# Swapping side chains on a minibinder for a RatA family toxin

The target is a type II toxin-antitoxin system RatA family toxin from a Gammaproteobacteria bacterium.

Target sequence: MRPFSSPGMTYSHTSIVDLSCEEMFHIVNDVESYPEFISFCNAGRLDQMHADGYTASIEFNLGKFSKHITTRNFVSPYSSVSMRLVSGPFKRMNGTWTFSELGEKKCQVNLEVEYEFSNRATALALGPFTKTLPKVMLESFKSEAKRRCRNQQLANRS

Starting binder: DDGDEDIIAILAEILDVLESAMEELKEELKRGDDDDPDDFREAYAIVESMYEEFSRLYRARKRRAQ

Here is the predicted structure of the unmutated complex.
Amino acid sequence: MRPFSSPGMTYSHTSIVDLSCEEMFHIVNDVESYPEFISFCNAGRLDQMHADGYTASIEFNLGKFSKHITTRNFVSPYSSVSMRLVSGPFKRMNGTWTFSELGEKKCQVNLEVEYEFSNRATALALGPFTKTLPKVMLESFKSEAKRRCRNQQLANRS
Amino acid sequence: DDGDEDIIAILAEILDVLESAMEELKEELKRGDDDDPDDFREAYAIVESMYEEFSRLYRARKRRAQ
């Protein structure tokens, strides 16, 4: 019998979007709306508001199974959201969204996540998925951002 | 729809990694030398369900993009 020790895993991704950092910051923090634009998200809840952020839960639809993740999020408007795991399918997890203004209506968005699984079966099952999940979430945020921008432009022309 | 092609590509990547995970878990179950075979059976069931769900999402997103 050998003890299980999953190596710490790190994910980092940077993208540039045609929205301000304020707009992207609001979309990322609009957790209760996640089910409207993230196809595999069943629910998003604000569990508790804090002076420096919030605690939120997201439920993922995995077919016959659902998984949730609850994070304590520390916010710096409109520059960052730091997430610490409260509960989920990880032994530990930390993440940080960073938003940097590149110009009018142009924002550099970075997501860095560090995490560790508690056992080998879970690491084999969810490891590759957790490397791709942030990509899908970021692309969903970018798509929703473009949709909101188009709707605002149409409203302004009327 | 500007993001549909990007999301479709990532969903395809997810399907590839889930398929590889199922193969790996099946090999672990076939070897039979783990202390916790029930953990691997449960993990396989979860990944199989994920594969089915993300296949559905992939097809739905492709149909939307047409």

Every structure and outcome here comes from computation, not from measurement.

## I10T, E28R and D35A

Q: A colleague thinks the I10T, E28R, D35A variant binds more poorly than its parent, the best design so far. Is that true?

A: Yes, predicted binding is weaker. On the binder's first helix, T10 still reaches target K135 and V136 but loses E139. R28 gives up the salt bridge E28 made with target R120, and loop residue A35 lets go of target M1. Trading an attraction for a like charge is a plausible cost, though the swaps cannot be separated.

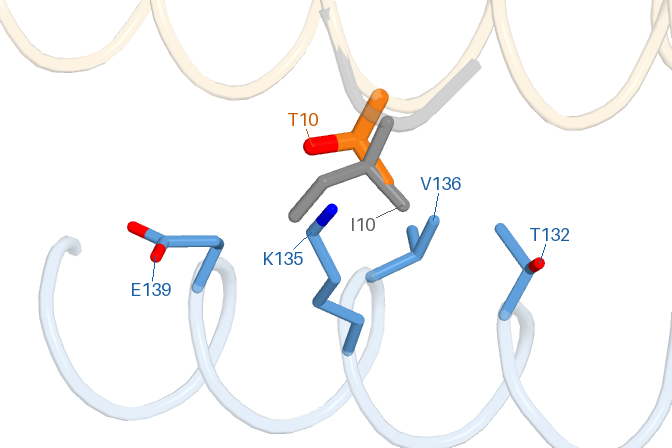
I10T near target T132, K135, V136 and E139, with the old side chain gray, the new one orange and target residues blue. Dashes in these pictures mark polar contacts in a single prediction; some don't hold up in repeat predictions, and the text doesn't count them.

## R61S

Q: True or false: R61S would favor binding.

A: False; predicted binding is about the same, and the parent stays. R61, on the binder's second helix, hydrogen-bonds to target S39, while the short serine makes no lasting contact. That bond seems dispensable.

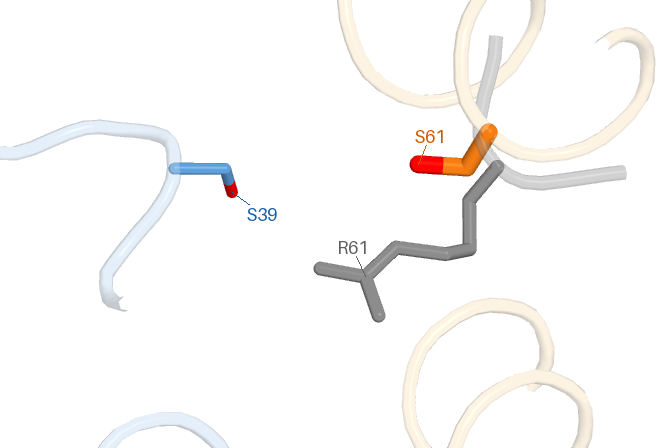
R61S with target S39.

## L18F

Q: If the parent acquires L18F, which way does binding move?

A: Downward, by prediction. L18, on the first helix, only grazes target F129, and phenylalanine settles against it. Elsewhere, however, binder L57 loses target F40. The larger ring may gain its contact at the expense of the overall fit.

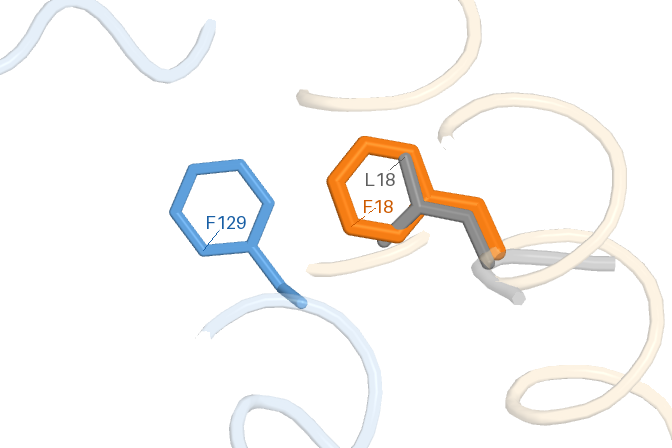
L18F with target F129.

## I10F

Q: Which binds more tightly, the I10F variant or the parent?

A: Neither; they are predicted to be about equal, so the parent stays. F10 keeps target V136 and exchanges K135 and E139 for target F40 and T132. Binder L11 and L18 gain contacts, while binder E13 loses its salt bridge to target K135. The gains and losses may simply cancel.

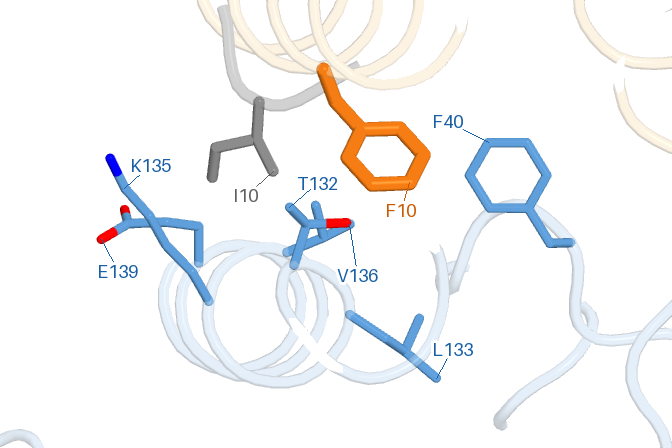
I10F among target F40, T132, K135, V136 and E139.

## E13K

Q: Would you expect E13K to help the binder engage the target?

A: No, modelled engagement hardly changes, and the swap is not kept. E13, on the first helix, rests against target T132 and pairs with K135. Lysine breaks the pair and just brushes T132. Exposed salt bridges compete with water, which may be why this one seems worth so little.

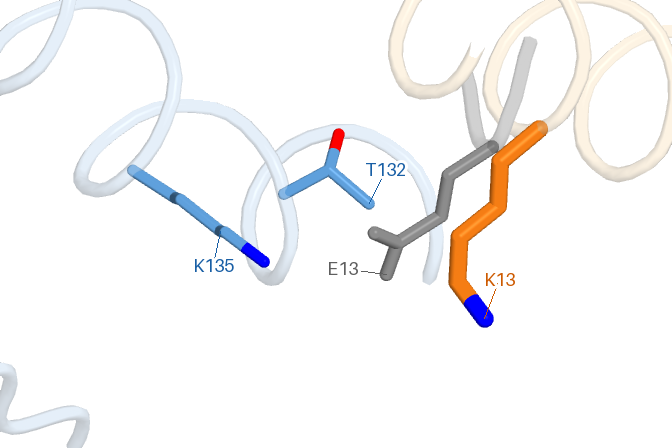
E13K with target T132 and K135.

## L25I, D35L and M50W

Q: Is my colleague right that L25I, D35L and M50W together weaken binding?

A: Yes, predicted binding is far weaker. I25, on the first helix, keeps target L124 but loses A125, and L35 leaves target M1. W50, on the second helix, meets the same target residues as methionine: L62, L126 and F129. Nearby, binder E53 loses its hold on target N61. The rigid tryptophan may crowd this site, but it is not tested alone.

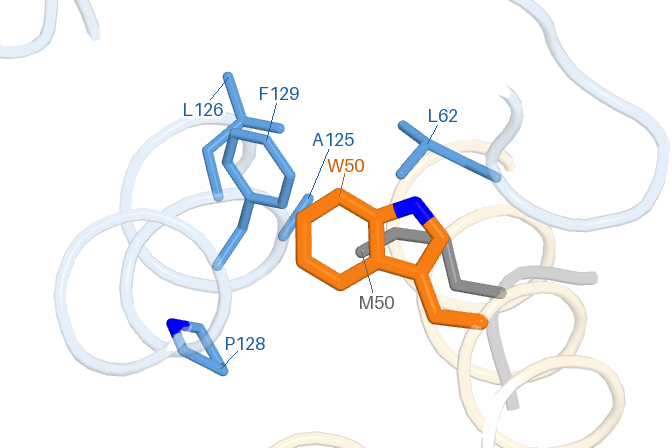
M50W among target L62, L126 and F129.

## I14L

Q: True or false: relative to the parent, I14L would favor binding.

A: True, predicted binding improves, and this variant becomes the parent. I14, on the first helix, lies against target F129 and V136. Leucine meets P128 and T132 instead, and binder L18 also reaches P128, although a few other contacts slip away. Leucine branches farther from the backbone than isoleucine and generally suits helices better, so it may seat this helix more comfortably.

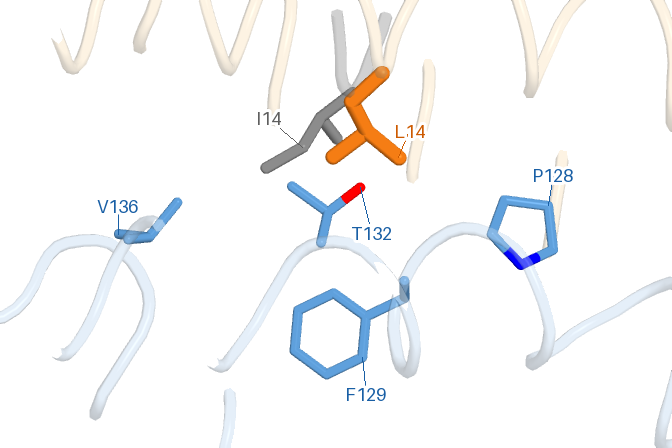
I14L with target P128, F129, T132 and V136.

## E24A, L25V and E53D

Q: Suppose the parent acquires E24A, L25V and E53D. Where does binding go?

A: Down, in the prediction. In the parent, binder E24 forms a salt bridge with target R120, which alanine cannot do. V25 keeps target L124 and adds A125. On the second helix, the shorter D53 retains target G63 but loses L62 and the hydrogen bond to N61. The binder also sits differently. Lost reach at 24 or 53 could explain the decline.

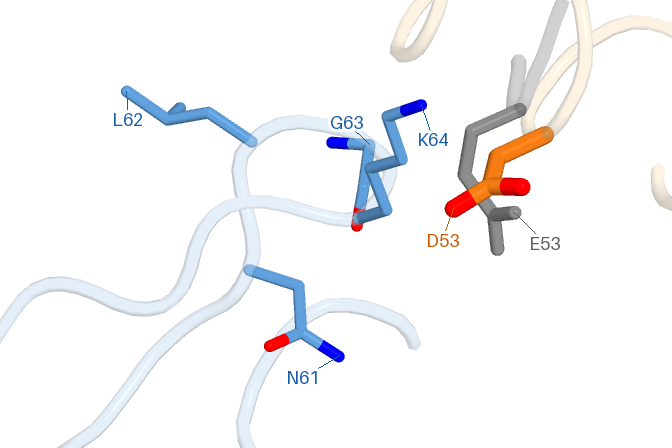
E53D beside target N61, L62, G63 and K64.

## I7V, E24S and E53D

Q: Compare the I7V, E24S, E53D variant with the parent: which binds more tightly?

A: The parent does, by a wide predicted margin. V7, early in the first helix, no longer reaches target E139. S24 loses the bridge to target R120 and only skims L124, and D53 again keeps just target G63. Binder L14 and L18 also come away from target P128. Each swap shortens a side chain, and together they probably loosen both helices.

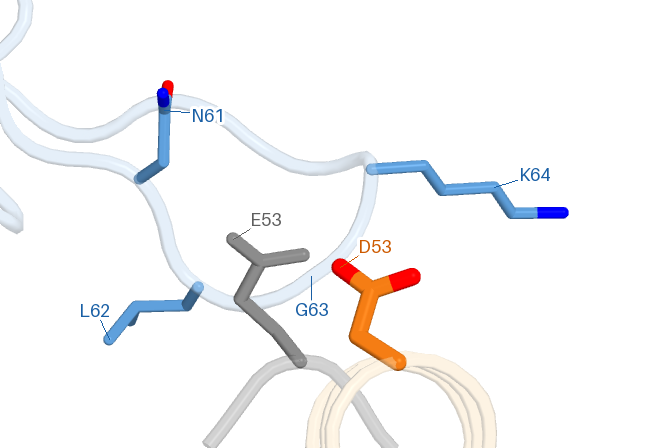
E53D, from the variant with I7V and E24S, near target N61, L62 and G63.

## L11V, A43V and I46Q

Q: Should L11V, A43V and I46Q help the binder engage?

A: No, they are predicted to hinder it severely. Position 11 has no stable target contact before or after. On the second helix, V43 adds target A125 to A121, and Q46 keeps target F65 while hydrogen-bonding to K67. Binder M50 loses target F129, but the contacts hardly explain so large a drop. Valine is a poor helix former, so the cost might lie within the binder.

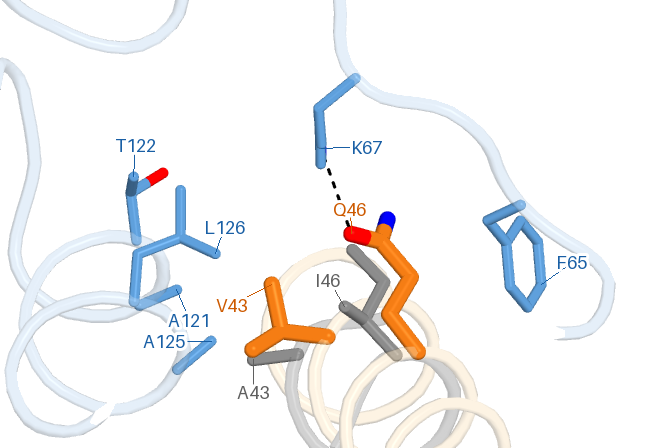
I46Q and A43V with target F65, K67, A121 and A125.

## L14P

Q: My colleague suspects that L14P binds more poorly than the parent. Do you agree?

A: Yes, the prediction is for weaker binding. P14 leaves target P128 and T132 for F129 and V136, and binder D6 loses touch with target E139. Proline lacks the backbone NH that a helix uses for hydrogen bonding, so it probably strains the first helix as well.

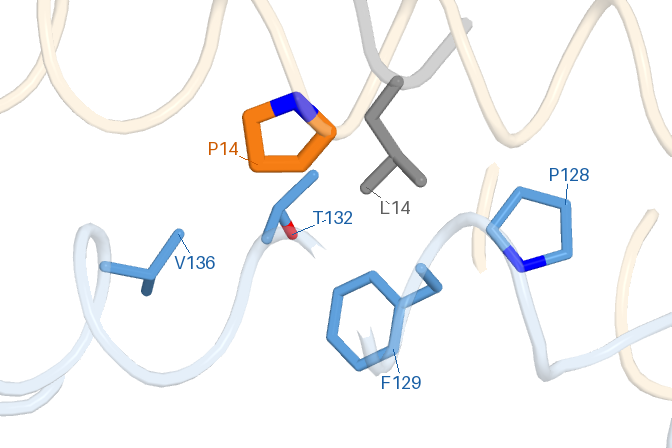
L14P with target P128, F129, T132 and V136.

## L14Y, V17W and L18W

Q: True or false: L14Y, V17W and L18W together would favor binding.

A: False; they are predicted to disfavor it. All three positions keep target P128. Y14 hydrogen-bonds to target T132, W17 and W18 bond to the backbone of target L124 and A125 respectively, and Y14 and W18 reach F129. Yet the binder moves, and its D6 and I7 leave target E139. So much bulk may lever the start of the helix away.

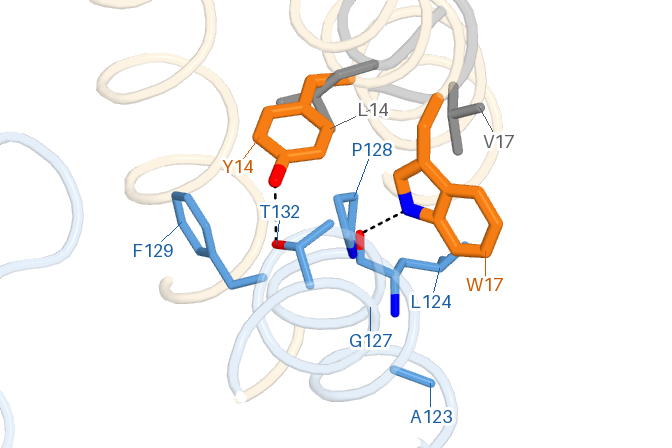
L14Y and V17W near target L124, P128, F129 and T132, with the old binder laid onto the new pose.

## E13R

Q: If the parent picks up E13R, which direction does binding take?

A: Probably neither; the prediction stays about flat, and the parent is retained. Here E13 has only a glancing contact with target K135, and arginine finds no steady partner. As with E13K, the charge at this position seems to matter little.

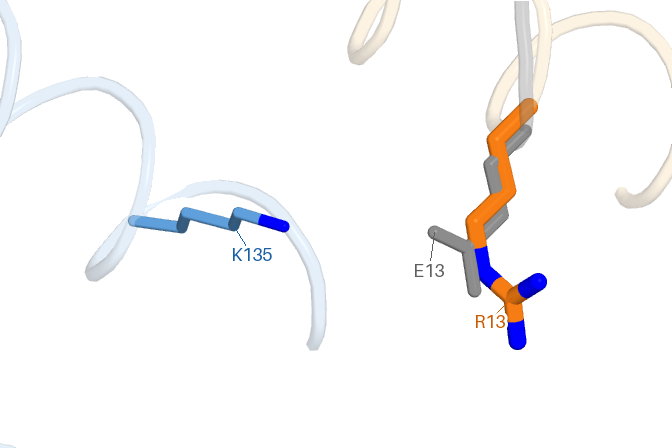
E13R with target K135.

## L14K, E24F and L25G

Q: Which is the tighter binder, the L14K, E24F, L25G variant or the parent?

A: The parent, and the computed gap is large. K14 loses target P128 and only brushes T132 and V136. F24 abandons target R120 and L124 for F4, while G25 is left grazing L124. The binder settles in a different position. Replacing nonpolar leucines with a charge and a flexible glycine plausibly undermines the first helix's grip, though E24F may share the blame.

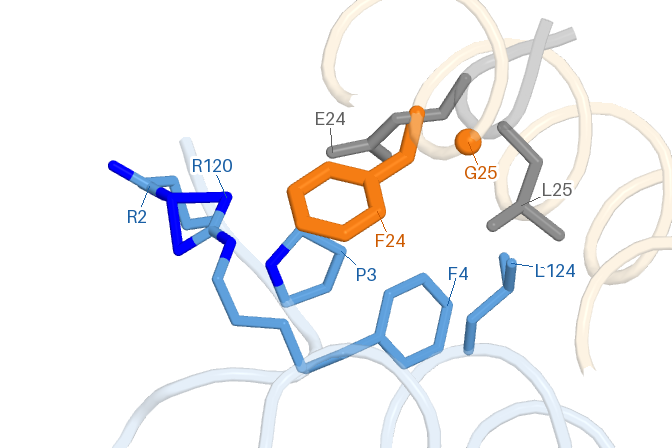
E24F and L25G with target F4, R120 and L124.

## V17D

Q: Would you expect V17D to help engagement?

A: Yes, it is predicted to help, and this variant becomes the parent. V17, on the first helix, leans on target P128. Aspartate keeps that contact and adds a salt bridge to target K131. With no other contact changing, the new charge pair is the likely reason.

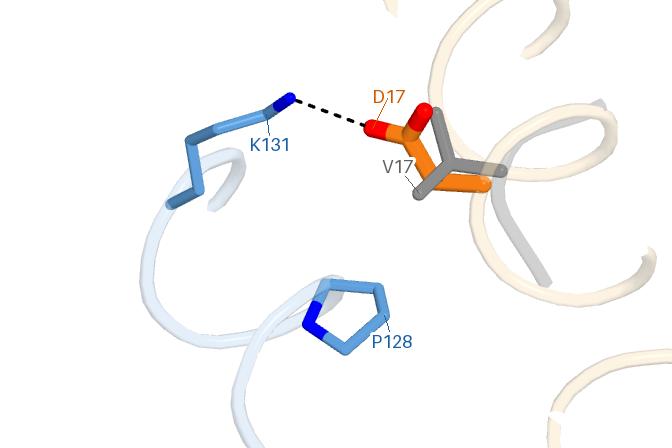
V17D with target P128 and K131.

## D6R, I46E and M50Q

Q: Is it true, as my colleague thinks, that D6R, I46E and M50Q make a poorer binder than the parent?

A: No, predicted binding is stronger, and all three are kept. Binder D6 sat close to the like-charged target E139, whereas R6 forms a salt bridge with it, albeit near the positive K142. E46 keeps target F65 and pairs with K67. Q50 retains target L62, gives up F129 and hydrogen-bonds to the backbone of A125. Each swap finds a polar partner, but none can be credited individually.

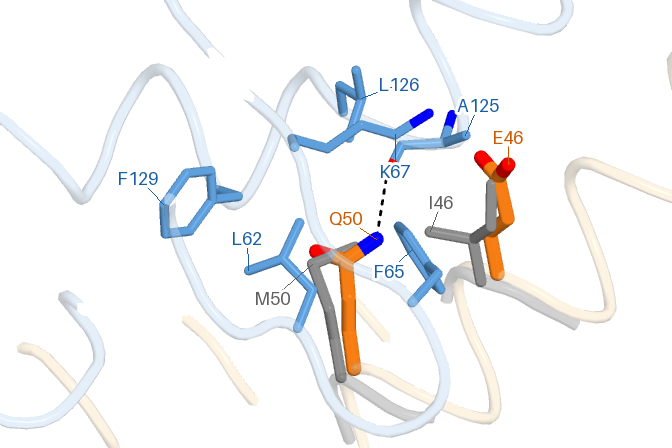
M50Q and I46E among target L62, F65, K67, A125 and F129.

## The resulting design

The best design carries D6R, I14L, V17D, I46E and M50Q. It is predicted to bind far better than the starting binder, with a confidently modelled interface.

Final binder: DDGDERIIAILAELLDDLESAMEELKEELKRGDDDDPDDFREAYAEVESQYEEFSRLYRARKRRAQ

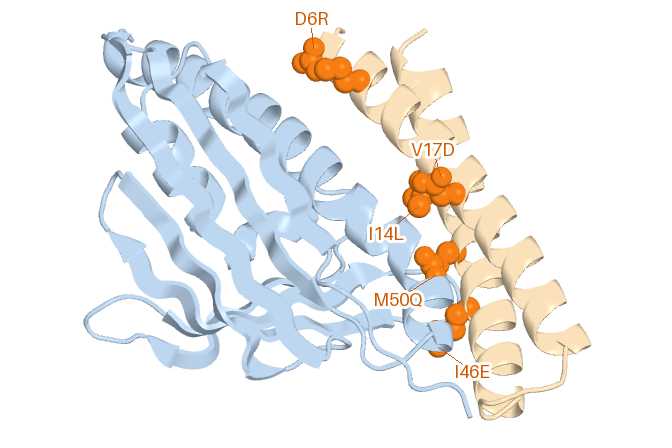
The whole final complex, with the target pale blue, the binder pale orange and side chains that differ from the start as orange spheres.

## What this target wants from a binder

The predictions favor a nonpolar center flanked by matched charges. On the binder's first helix, that means medium-sized aliphatic residues: I10 against target K135 and V136, L14 and L18 against P128, and L25 against L124. On the second, binder F40, A43 and V47 cover target R120, A121 and A125, while binder F54 and L57 meet target F40. Leucine at 14 has direct support from a single swap.

Among the charges, the clearest preference is aspartate at binder position 17, facing target K131. Arginine at 6 for target E139, glutamate at 46 for K67 and glutamine at 50 for the A125 backbone are favored as a group. Binder E24 and E28, facing target R120, and E53, beside target L62 and G63, look worth keeping, though they are only changed in combinations. Binder positions 13 and 61 appear tolerant.

The predictions argue against proline at 14, phenylalanine at 18, a cluster of large aromatics on the first helix, and shortening several interface side chains at once. Added contacts help only when the rest of the binder still fits.